Shaping an antibody Fv to a helix-turn-helix regulator

A protein surface that mixes greasy and charged groups poses a chemical problem: a binder must bury the former without depriving the latter of hydrogen bonds. The target here, a helix-turn-helix transcriptional regulator from Lactobacillales, offered such a surface, with aromatic and aliphatic side chains among lysines and arginines. All structures and outcomes below came from computation, and none was measured in an assay.

Target sequence: MYTKEGDNINSILKNSSIKRYRQFAGYTQKSLSSELNIPLSTYRQKEQGRTSFSDNEKEKIKAIFSRKIGRVTIDDIFFN

Starting Fv: VH: EVQLLESGGDLIQPGGSLRLSCAASGVTFSNYPASWVRQAPGKGLEWVSIIIAGGITRYADSVKGRFTISRDNSKNTLYLQMHSLRAEDTAVYYCARLQGPFPFGVWGKGTTVTVSS VL: DIVMTQSPSFLSASVGDRVTITCRASQGDSKFFAWYQQKPGKAPKLLIQAASTLQSGVPSRFSGSGSGTEFTLTISSLQPEDFATYYCQQAGGTSFTFGQGTKVEIK

In silico complex, binder last:
């Protein structure tokens, strides 16, 4: 089962929040991966739920999004 | 006390222009998404526009190209510039501040725009 | 495009009744689903976010549930002050869609 964007729906249910938070913070996958200093392909795998974000990456993402869209938590972004 | 207060609603002819303002007190807009939502007489709520950090804006299809959302963080004020007004734009216009990307946690009292001859 | 269908459009019930309002969405995401209450002449008020999380100051007789494409708001024991119109809402991408509303009349 896939969305209009071609994502697997099971993957979306597992990590879907981060995509919306990234979009609201004004980042593309490319620009956020650049700010995190990781390859775009690596970022895409993590956002799709195929591999995990590290604890350090989660804290960086929390800080980045909080500056842009108001206070958010690790749980808001990464867990349902 | 957290308050949002809209102003600038008026009676205006079709094709006219109007600028709505929403002043915030007890809460800041600066890092939070802020939105306009309207309600035509006797009808439901309709999302109009949102501005998020970094100046990114989005609009409902019904208002694209005619309305511009903006804000002035130094005045803690949200704006909606409306052009080419139509009868179907007649509504109470609410401003709202979001709690992150969702939901609409704080609402103003609304300001009324009436578009008729 | 998100299509939201809210039912019923209106209902009449007695004080103390259990009331259920249903909202169906073409795309589901419980984290970005909310319920609002609007009393006549007033702005909407957030009741429930993330499908089931009650907002501070909202009476515990209100509850929300659902996932996927179907969500419900329940009032376990209807009170006279619950006369209002209720709206569901879902966010998708950077846009938002409200249901058409359910007017609740107390009889």
């Amino acid at each position: 089962m896939y969305t209009k964007e071609g994502d697997n729906i099971n993957s979306i249910l597992k990590n879907s929040s981060i995509k919306r938070y990234r979009q609201f913070a004004g980042y593309t996958q490319k620009s956020l991966s650049s700010e995190l200093n990781i390859p775009l392909s690596t970022y895409r795998q993590k956002e799709q739920g195929r591999t995990s974000f590290s604890d350090n990456e989660k804290e960086k993402i929390k800080a980045i999004f909080s500056r842009k869209i108001g206070r958010v938590t690790i749980d808001d972004i990464f867990f349902n | 006390e957290v308050q949002l207060l809209e102003s600038g609603g008026d009676l205006i002819q079709p094709g006219g222009s109007l600028r709505l303002s929403c002043a915030a007190s007890g809460v800041t807009f600066s890092n939070y998404p802020a939105s306009w939502v309207r309600q035509a007489p006797g009808k439901g709520l309709e999302w109009v526009s949102i501005i998020i950090a970094g100046g990114i804006t989005r609009y409902a299809d019904s208002v694209k190209g005619r309305f511009t959302i903006s804000r002035d963080n130094s005045k803690n004020t949200l704006y909606l510039q409306m052009h080419s007004l139509r009868a179907e734009d007649t509504a109470v216009y609410y401003c709202a501040r979001l709690q992150g990307p969702f939901p609409f946690g704080v609402w103003g009292k609304g300001t009324t725009v009436t578009v008729s001859s | 495009d998100i299509v939201m269908t809210q039912s019923p459009s209106f209902l009449s019930a007695s004080v103390g009744d259990r009331v259920t309002i249903t909202c169906r969405a073409s795309q589901g995401d419980s984290k970005f689903f909310a319920w609002y209450q609007q009393k006549p002449g007033k702005a909407p008020k957030l009741l429930i976010q993330a499908a089931s999380t009650l907002q501070s100051g909202v009476p515990s007789r209100f509850s929300g549930s659902g996932s996927g494409t179907e969500f419900t708001l329940t009032i376990s024991s209807l009170q006279p002050e619950d006369f209002a119109t209720y709206y569901c809402q879902q966010a998708g991408g950077t846009s938002f869609t409200f249901g058409q509303g359910t007017k609740v009349e107390i009889k």

Residues are numbered sequentially along each chain, and those of the binder are marked VH or VL. Each variant was built from, and compared with, the best design so far, called the reference.

The first variant was VL F32L/S95K. VL Phe32 lay against target Ser17, Arg20 and Tyr21, while VL Ser95 had no steady partner. Predicted affinity declined from the reference. The complex could not be modelled with confidence, and neither mutation could be blamed individually.

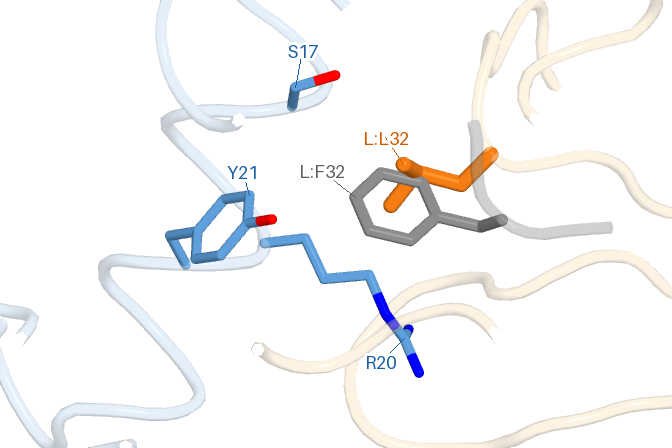
VL F32L beside target Ser17, Arg20 and Tyr21, with the old side chain gray, the new one orange and the target blue. Throughout, dashed lines are the polar contacts of just the one model drawn; the text goes by what most predictions agree on, which may be fewer bonds.

In VH N31D/VL A91S, the replaced VH Asn31 had shared a backbone hydrogen bond with target Gly70, and VL Ala91 had grazed target Arg20. These mutations would probably compromise binding. No reliable pose emerged to explain why.

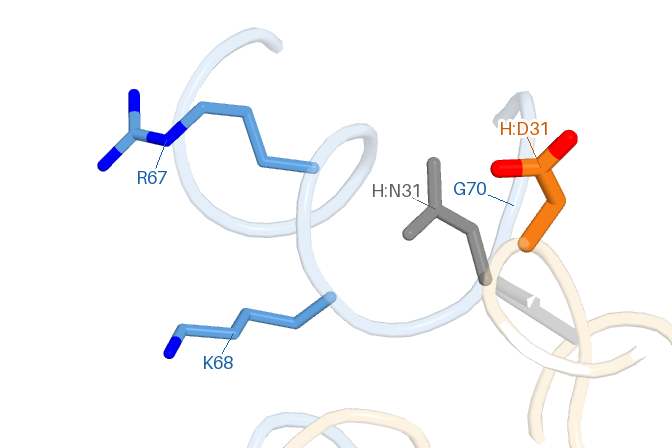
VH N31D, laid onto the earlier pose, near target Arg67, Lys68 and Gly70.

VH Y32F removed the hydroxyl from a ring resting on target Gly70. The predicted outcome was no change in affinity. Phenylalanine kept the contact, suggesting that the hydroxyl contributed little.

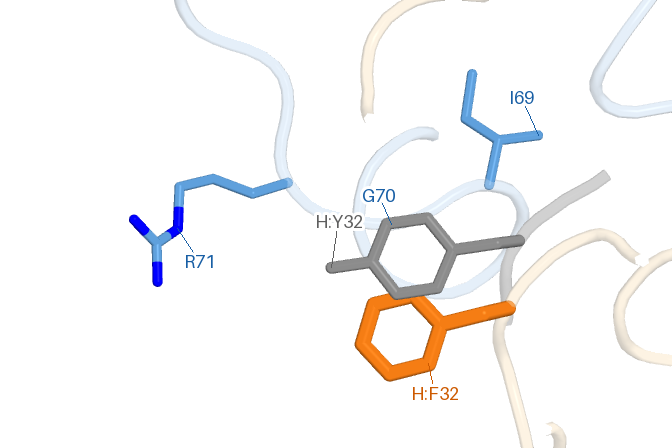
VH Y32F beside target Ile69, Gly70 and Arg71.

Next came VH L98F/VL K31Y. VH Leu98 brushed target Phe24, while VL Lys31 hydrogen-bonded to target Ser17 and the backbone of Asp76 and Phe79, and touched Asn80. Computed affinity fell, and no dependable pose was found. Losing the lysine's polar bonds or crowding VH position 98 could each have been responsible.

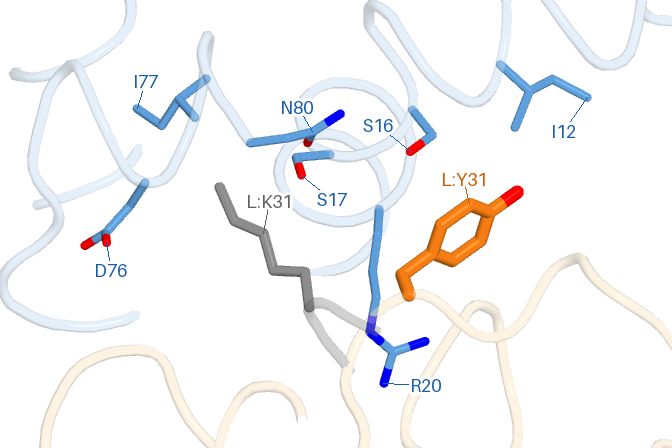
VL K31Y, laid onto the earlier pose, near target Ser17, Asp76 and Asn80.

VH P101L/VL F96Y altered two residues touching target Phe24; the proline also met target Tyr21 and Ile69. Binding would probably be unaffected. Both replacements still contacted Phe24, and the leucine traded Ile69 for target Arg20, apparently an even exchange overall.

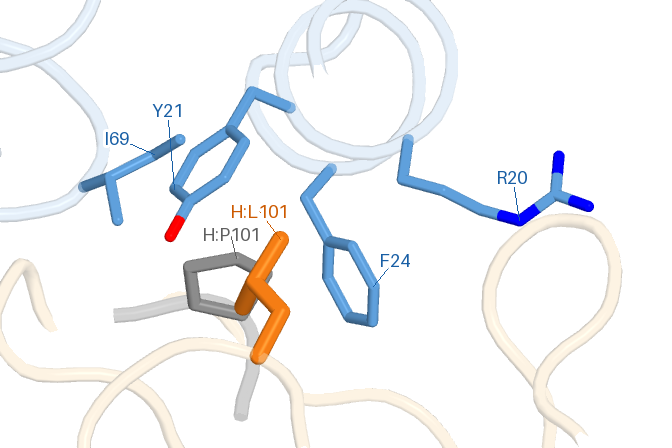
VH P101L among target Arg20, Tyr21, Phe24 and Ile69.

In VH I52P/G100I, the original VH Ile52 had leaned on target Phe24, and VH Gly100 had scarcely reached target Ile69. The prediction was a gain of affinity, and this variant became the reference. The pose shifted: VH Pro52 stayed on Phe24, VH Ile100 reached target Val72 and Asp76, and VH Asn31, Ala53 and Gly54 formed backbone hydrogen bonds with target Arg71, Ile69 and Arg67, respectively. Added burial and backbone pairing plausibly helped, but the credit could not be divided between the mutations.

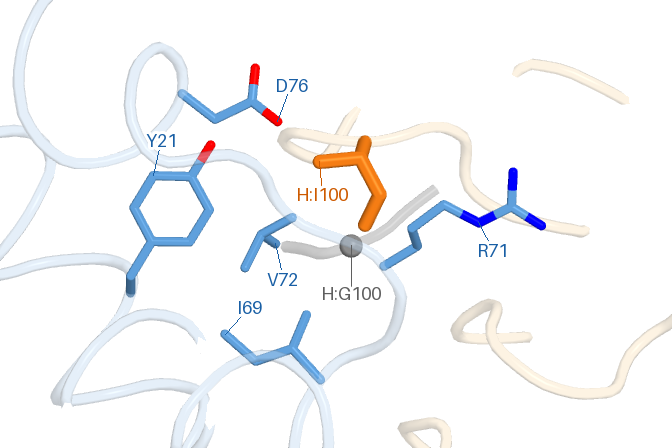
VH G100I near target Tyr21, Val72 and Asp76.

VH I50F/I100T replaced one isoleucine on target Phe24 and another on target Val72 and Asp76. Modelled affinity stayed level with the reference. VH Phe50 retained Phe24, while VH Thr100 touched target Tyr21 and Asp76 and hydrogen-bonded to the Arg71 backbone. That polar bond may have offset lost packing.

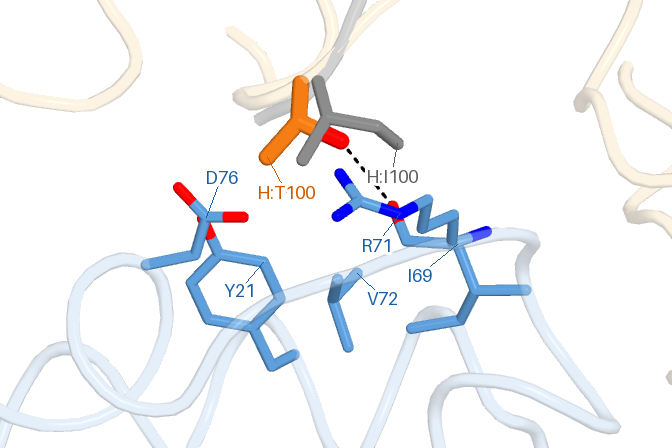
VH I100T near target Tyr21, Arg71, Val72 and Asp76.

VH P52L changed the proline that sat against target Phe24. Binding would probably be greatly improved, and the mutation was carried forward. Leucine contacted both Phe24 and target Ile69, while VL Ala91 gained a hydrogen bond from its backbone to target Arg20. A longer, flexible aliphatic side chain seemed to bridge the two hydrophobic residues as proline had not.

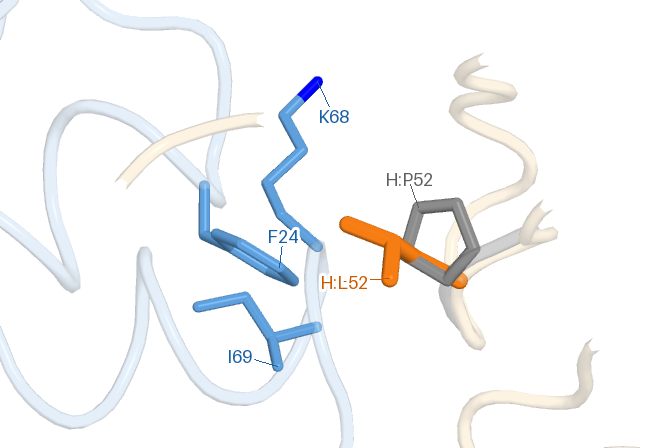
VH P52L beside target Phe24, Lys68 and Ile69.

In VH G54N/VL D29N, VH Gly54 had by now been paired backbone to backbone with target Lys68, and VL Asp29 had only skimmed target Arg20. A large loss of affinity was predicted. VH Asn54 bonded instead to the backbone of target Gly26, and both VH Leu52 and Ala53 lost their hold on target Ile69. VL Asn29 remained peripheral, so disruption of the VH loop was the likelier cause, though it was not isolated.

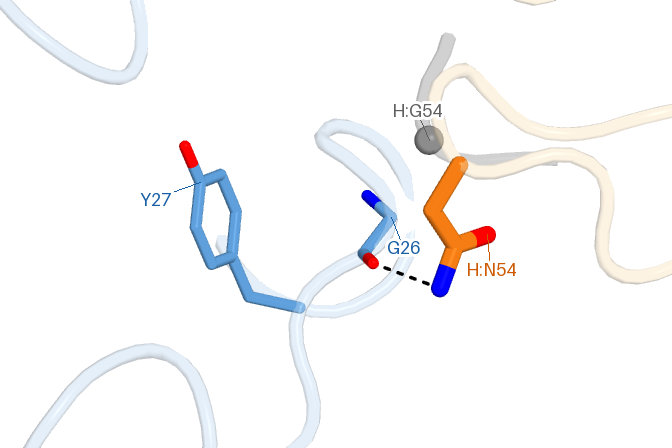
VH G54N near target Gly26 and Tyr27, with the old binder laid onto the new pose.

VL F32Y added a hydroxyl to the ring lying against target Ser17, Arg20 and Tyr21. Expected affinity did not depart from the reference. Tyrosine stayed on Arg20, left Tyr21 and hydrogen-bonded to Ser17, while VL Lys31 lost its own bond to that serine. One donor seemed simply to replace another.

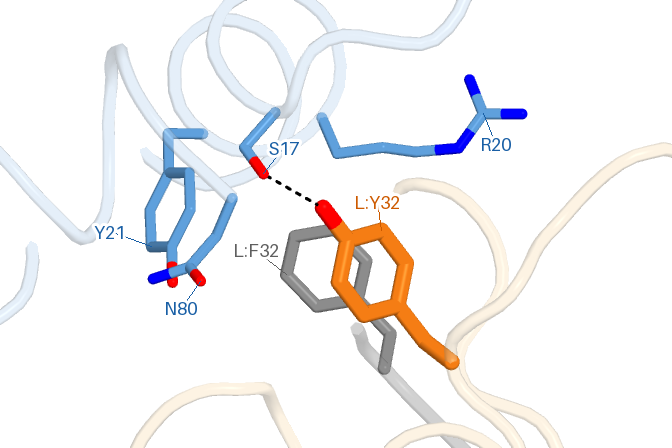
VL F32Y near target Ser17, Arg20, Tyr21 and Asn80.

VH G54Q placed a side chain on the glycine paired with the backbone of target Lys68. It would probably weaken binding. Yet glutamine kept that pairing, added another hydrogen bond to Lys68, and lay against both it and target Arg67. The contacts did not explain the loss; the loop may need backbone angles that glycine adopts most easily, which would also fit the asparagine variant.

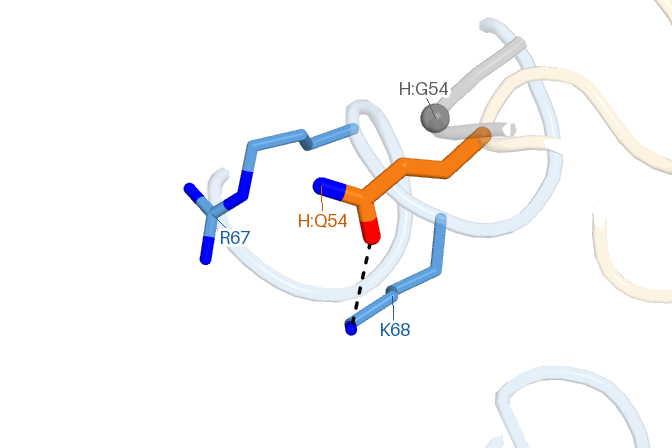
VH G54Q beside target Arg67 and Lys68.

VH I56A shortened a side chain touching target Ala25 and Lys68. No change in affinity was predicted. Alanine made no lasting contact, so the isoleucine's packing was apparently dispensable.

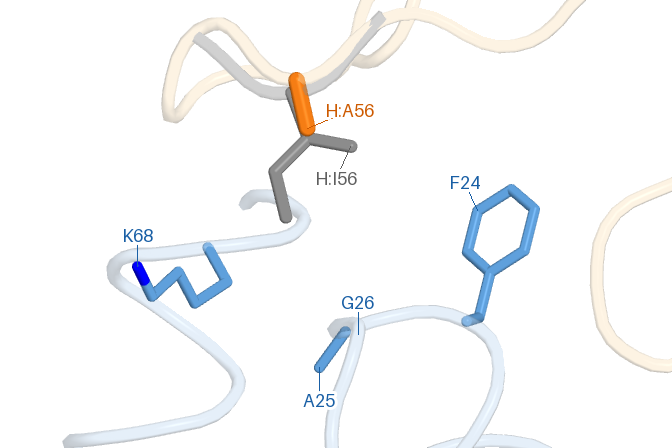
VH I56A near target Phe24, Ala25, Gly26 and Lys68.

VH P101V replaced a proline that now only grazed target Tyr21. Computed affinity dropped below the reference. Valine reached target Tyr21, Phe24 and Ile69, but the neighboring VH Phe102 lost those same contacts. In this pose a small side chain seemed to displace a more useful aromatic one; leucine had been tolerated here only in the earlier pose, alongside another mutation.

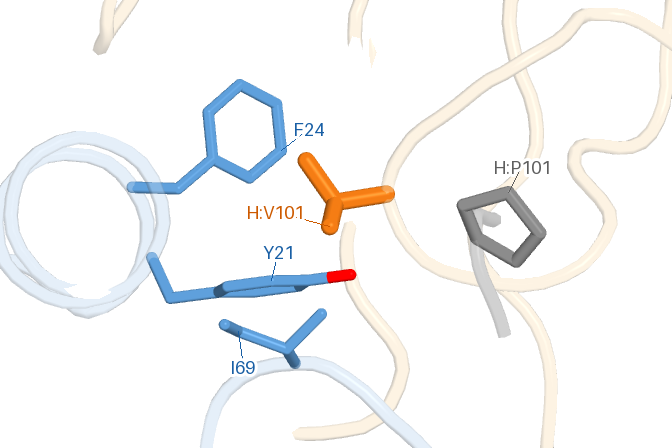
VH P101V beside target Tyr21, Phe24 and Ile69.

VL F32L, now made alone, removed the ring from target Ser17, Arg20 and Tyr21. Binding would probably suffer. Leucine kept Ser17 and Arg20 but not Tyr21, and VL Lys31 lost contact with target Ser17 and Asn80. Since tyrosine had also left Tyr21 without penalty, the likelier deficit was a flat aromatic face against the arginine.

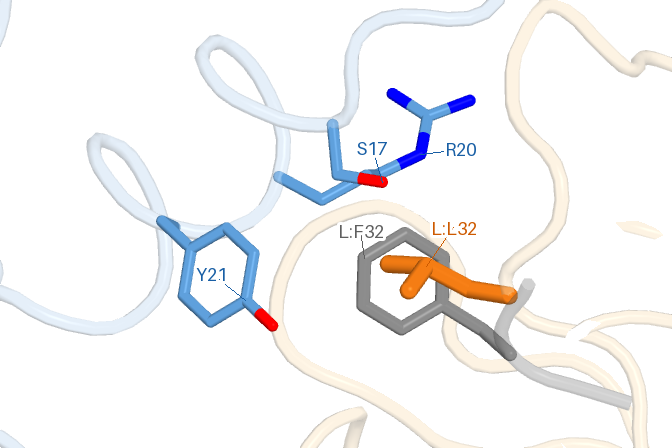
VL F32L beside target Ser17, Arg20 and Tyr21.

VH L52Y changed the leucine spanning target Phe24 and Ile69. The predicted outcome was a large loss of affinity. The pose moved, tyrosine settled on target Gln23, and VH Ala53, Gly54 and Arg58 lost their hydrogen bonds to the target backbone. The ring was probably too bulky for a space that had accepted isoleucine, proline and leucine.

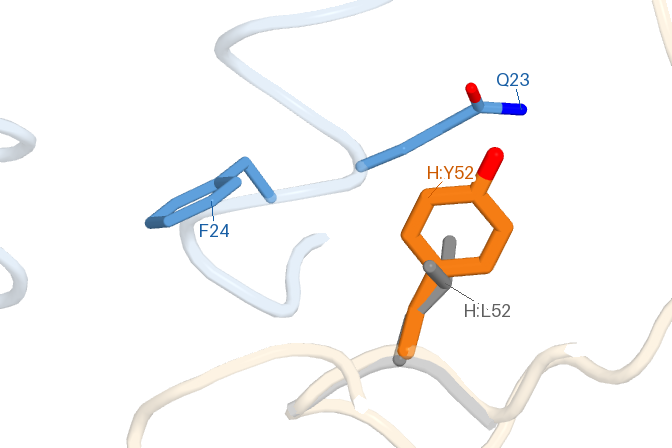
VH L52Y near target Gln23 and Phe24, with the old binder laid onto the new pose.

VL G28Y enlarged a residue in marginal contact with target Arg20. Modelled affinity matched the reference. The tyrosine found no consistent partner, suggesting that it lay outside the working interface.

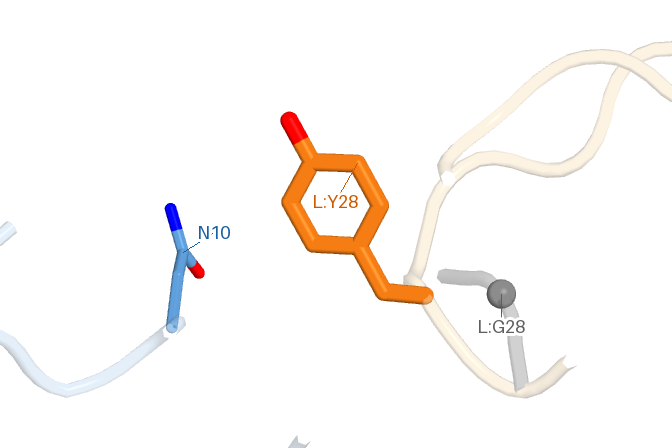
VL G28Y near target Asn10, with the old binder laid onto the new pose.

VH R58Y replaced an arginine hydrogen-bonded to the backbone of target Phe24. It would probably strengthen binding, and the variant became the reference. Tyrosine preserved the bond and also rested against Phe24, plausibly adding hydrophobic burial while removing a positive charge near a basic surface. VH Leu98 also met Phe24, but it had done so in neutral variants too.

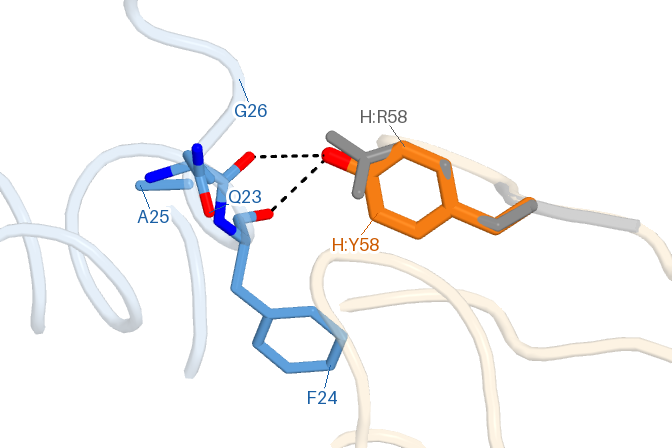
VH R58Y beside target Gln23, Phe24, Ala25 and Gly26.

VL S95K, on its own, changed a serine with no steady target contact. The prediction was unchanged affinity. Lysine likewise found no partner, which suggested that VL F32L had caused the loss when the two were combined.

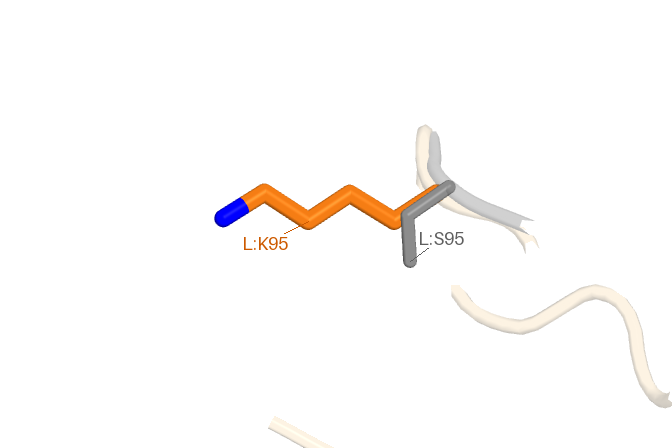
VL S95K, with no target residue close enough to be drawn.

The best design overall therefore carried VH I52L/R58Y/G100I. Its interface was modelled with confidence, and its predicted binding was far better than that of the starting Fv.

Final Fv: VH: EVQLLESGGDLIQPGGSLRLSCAASGVTFSNYPASWVRQAPGKGLEWVSIILAGGITYYADSVKGRFTISRDNSKNTLYLQMHSLRAEDTAVYYCARLQIPFPFGVWGKGTTVTVSS VL: DIVMTQSPSFLSASVGDRVTITCRASQGDSKFFAWYQQKPGKAPKLLIQAASTLQSGVPSRFSGSGSGTEFTLTISSLQPEDFATYYCQQAGGTSFTFGQGTKVEIK

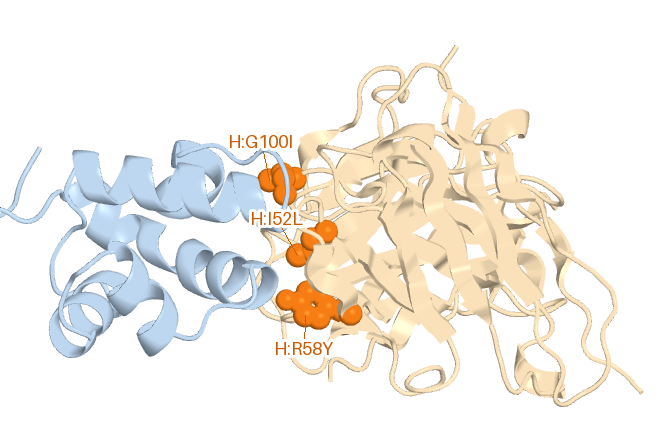
The final complex, with the target pale blue, the binder pale orange and side chains that differ from the start as orange spheres.

The predictions favored a binder that enclosed target Phe24 and covered the adjoining Ile69 and Tyr21. That meant leucine at VH 52 to bridge Phe24 and Ile69, tyrosine at VH 58 to combine packing with a backbone hydrogen bond, and VH Phe102, VH Leu98 and VL Phe96 around the same patch. Isoleucine at VH 100 extended the interface toward target Val72 and Asp76, although threonine was tolerated in a double mutation. At the edges, the models favored backbone pairing of VH Asn31, Ala53 and Gly54 with target Arg71, Ile69 and Lys68, and an aromatic ring at VL 32 against target Arg20. They disfavored a bulky ring at VH 52, amide side chains in place of VH Gly54, valine at VH 101 and leucine at VL 32, while the mutations tried at VH 56, VL 28 and VL 95 made little difference.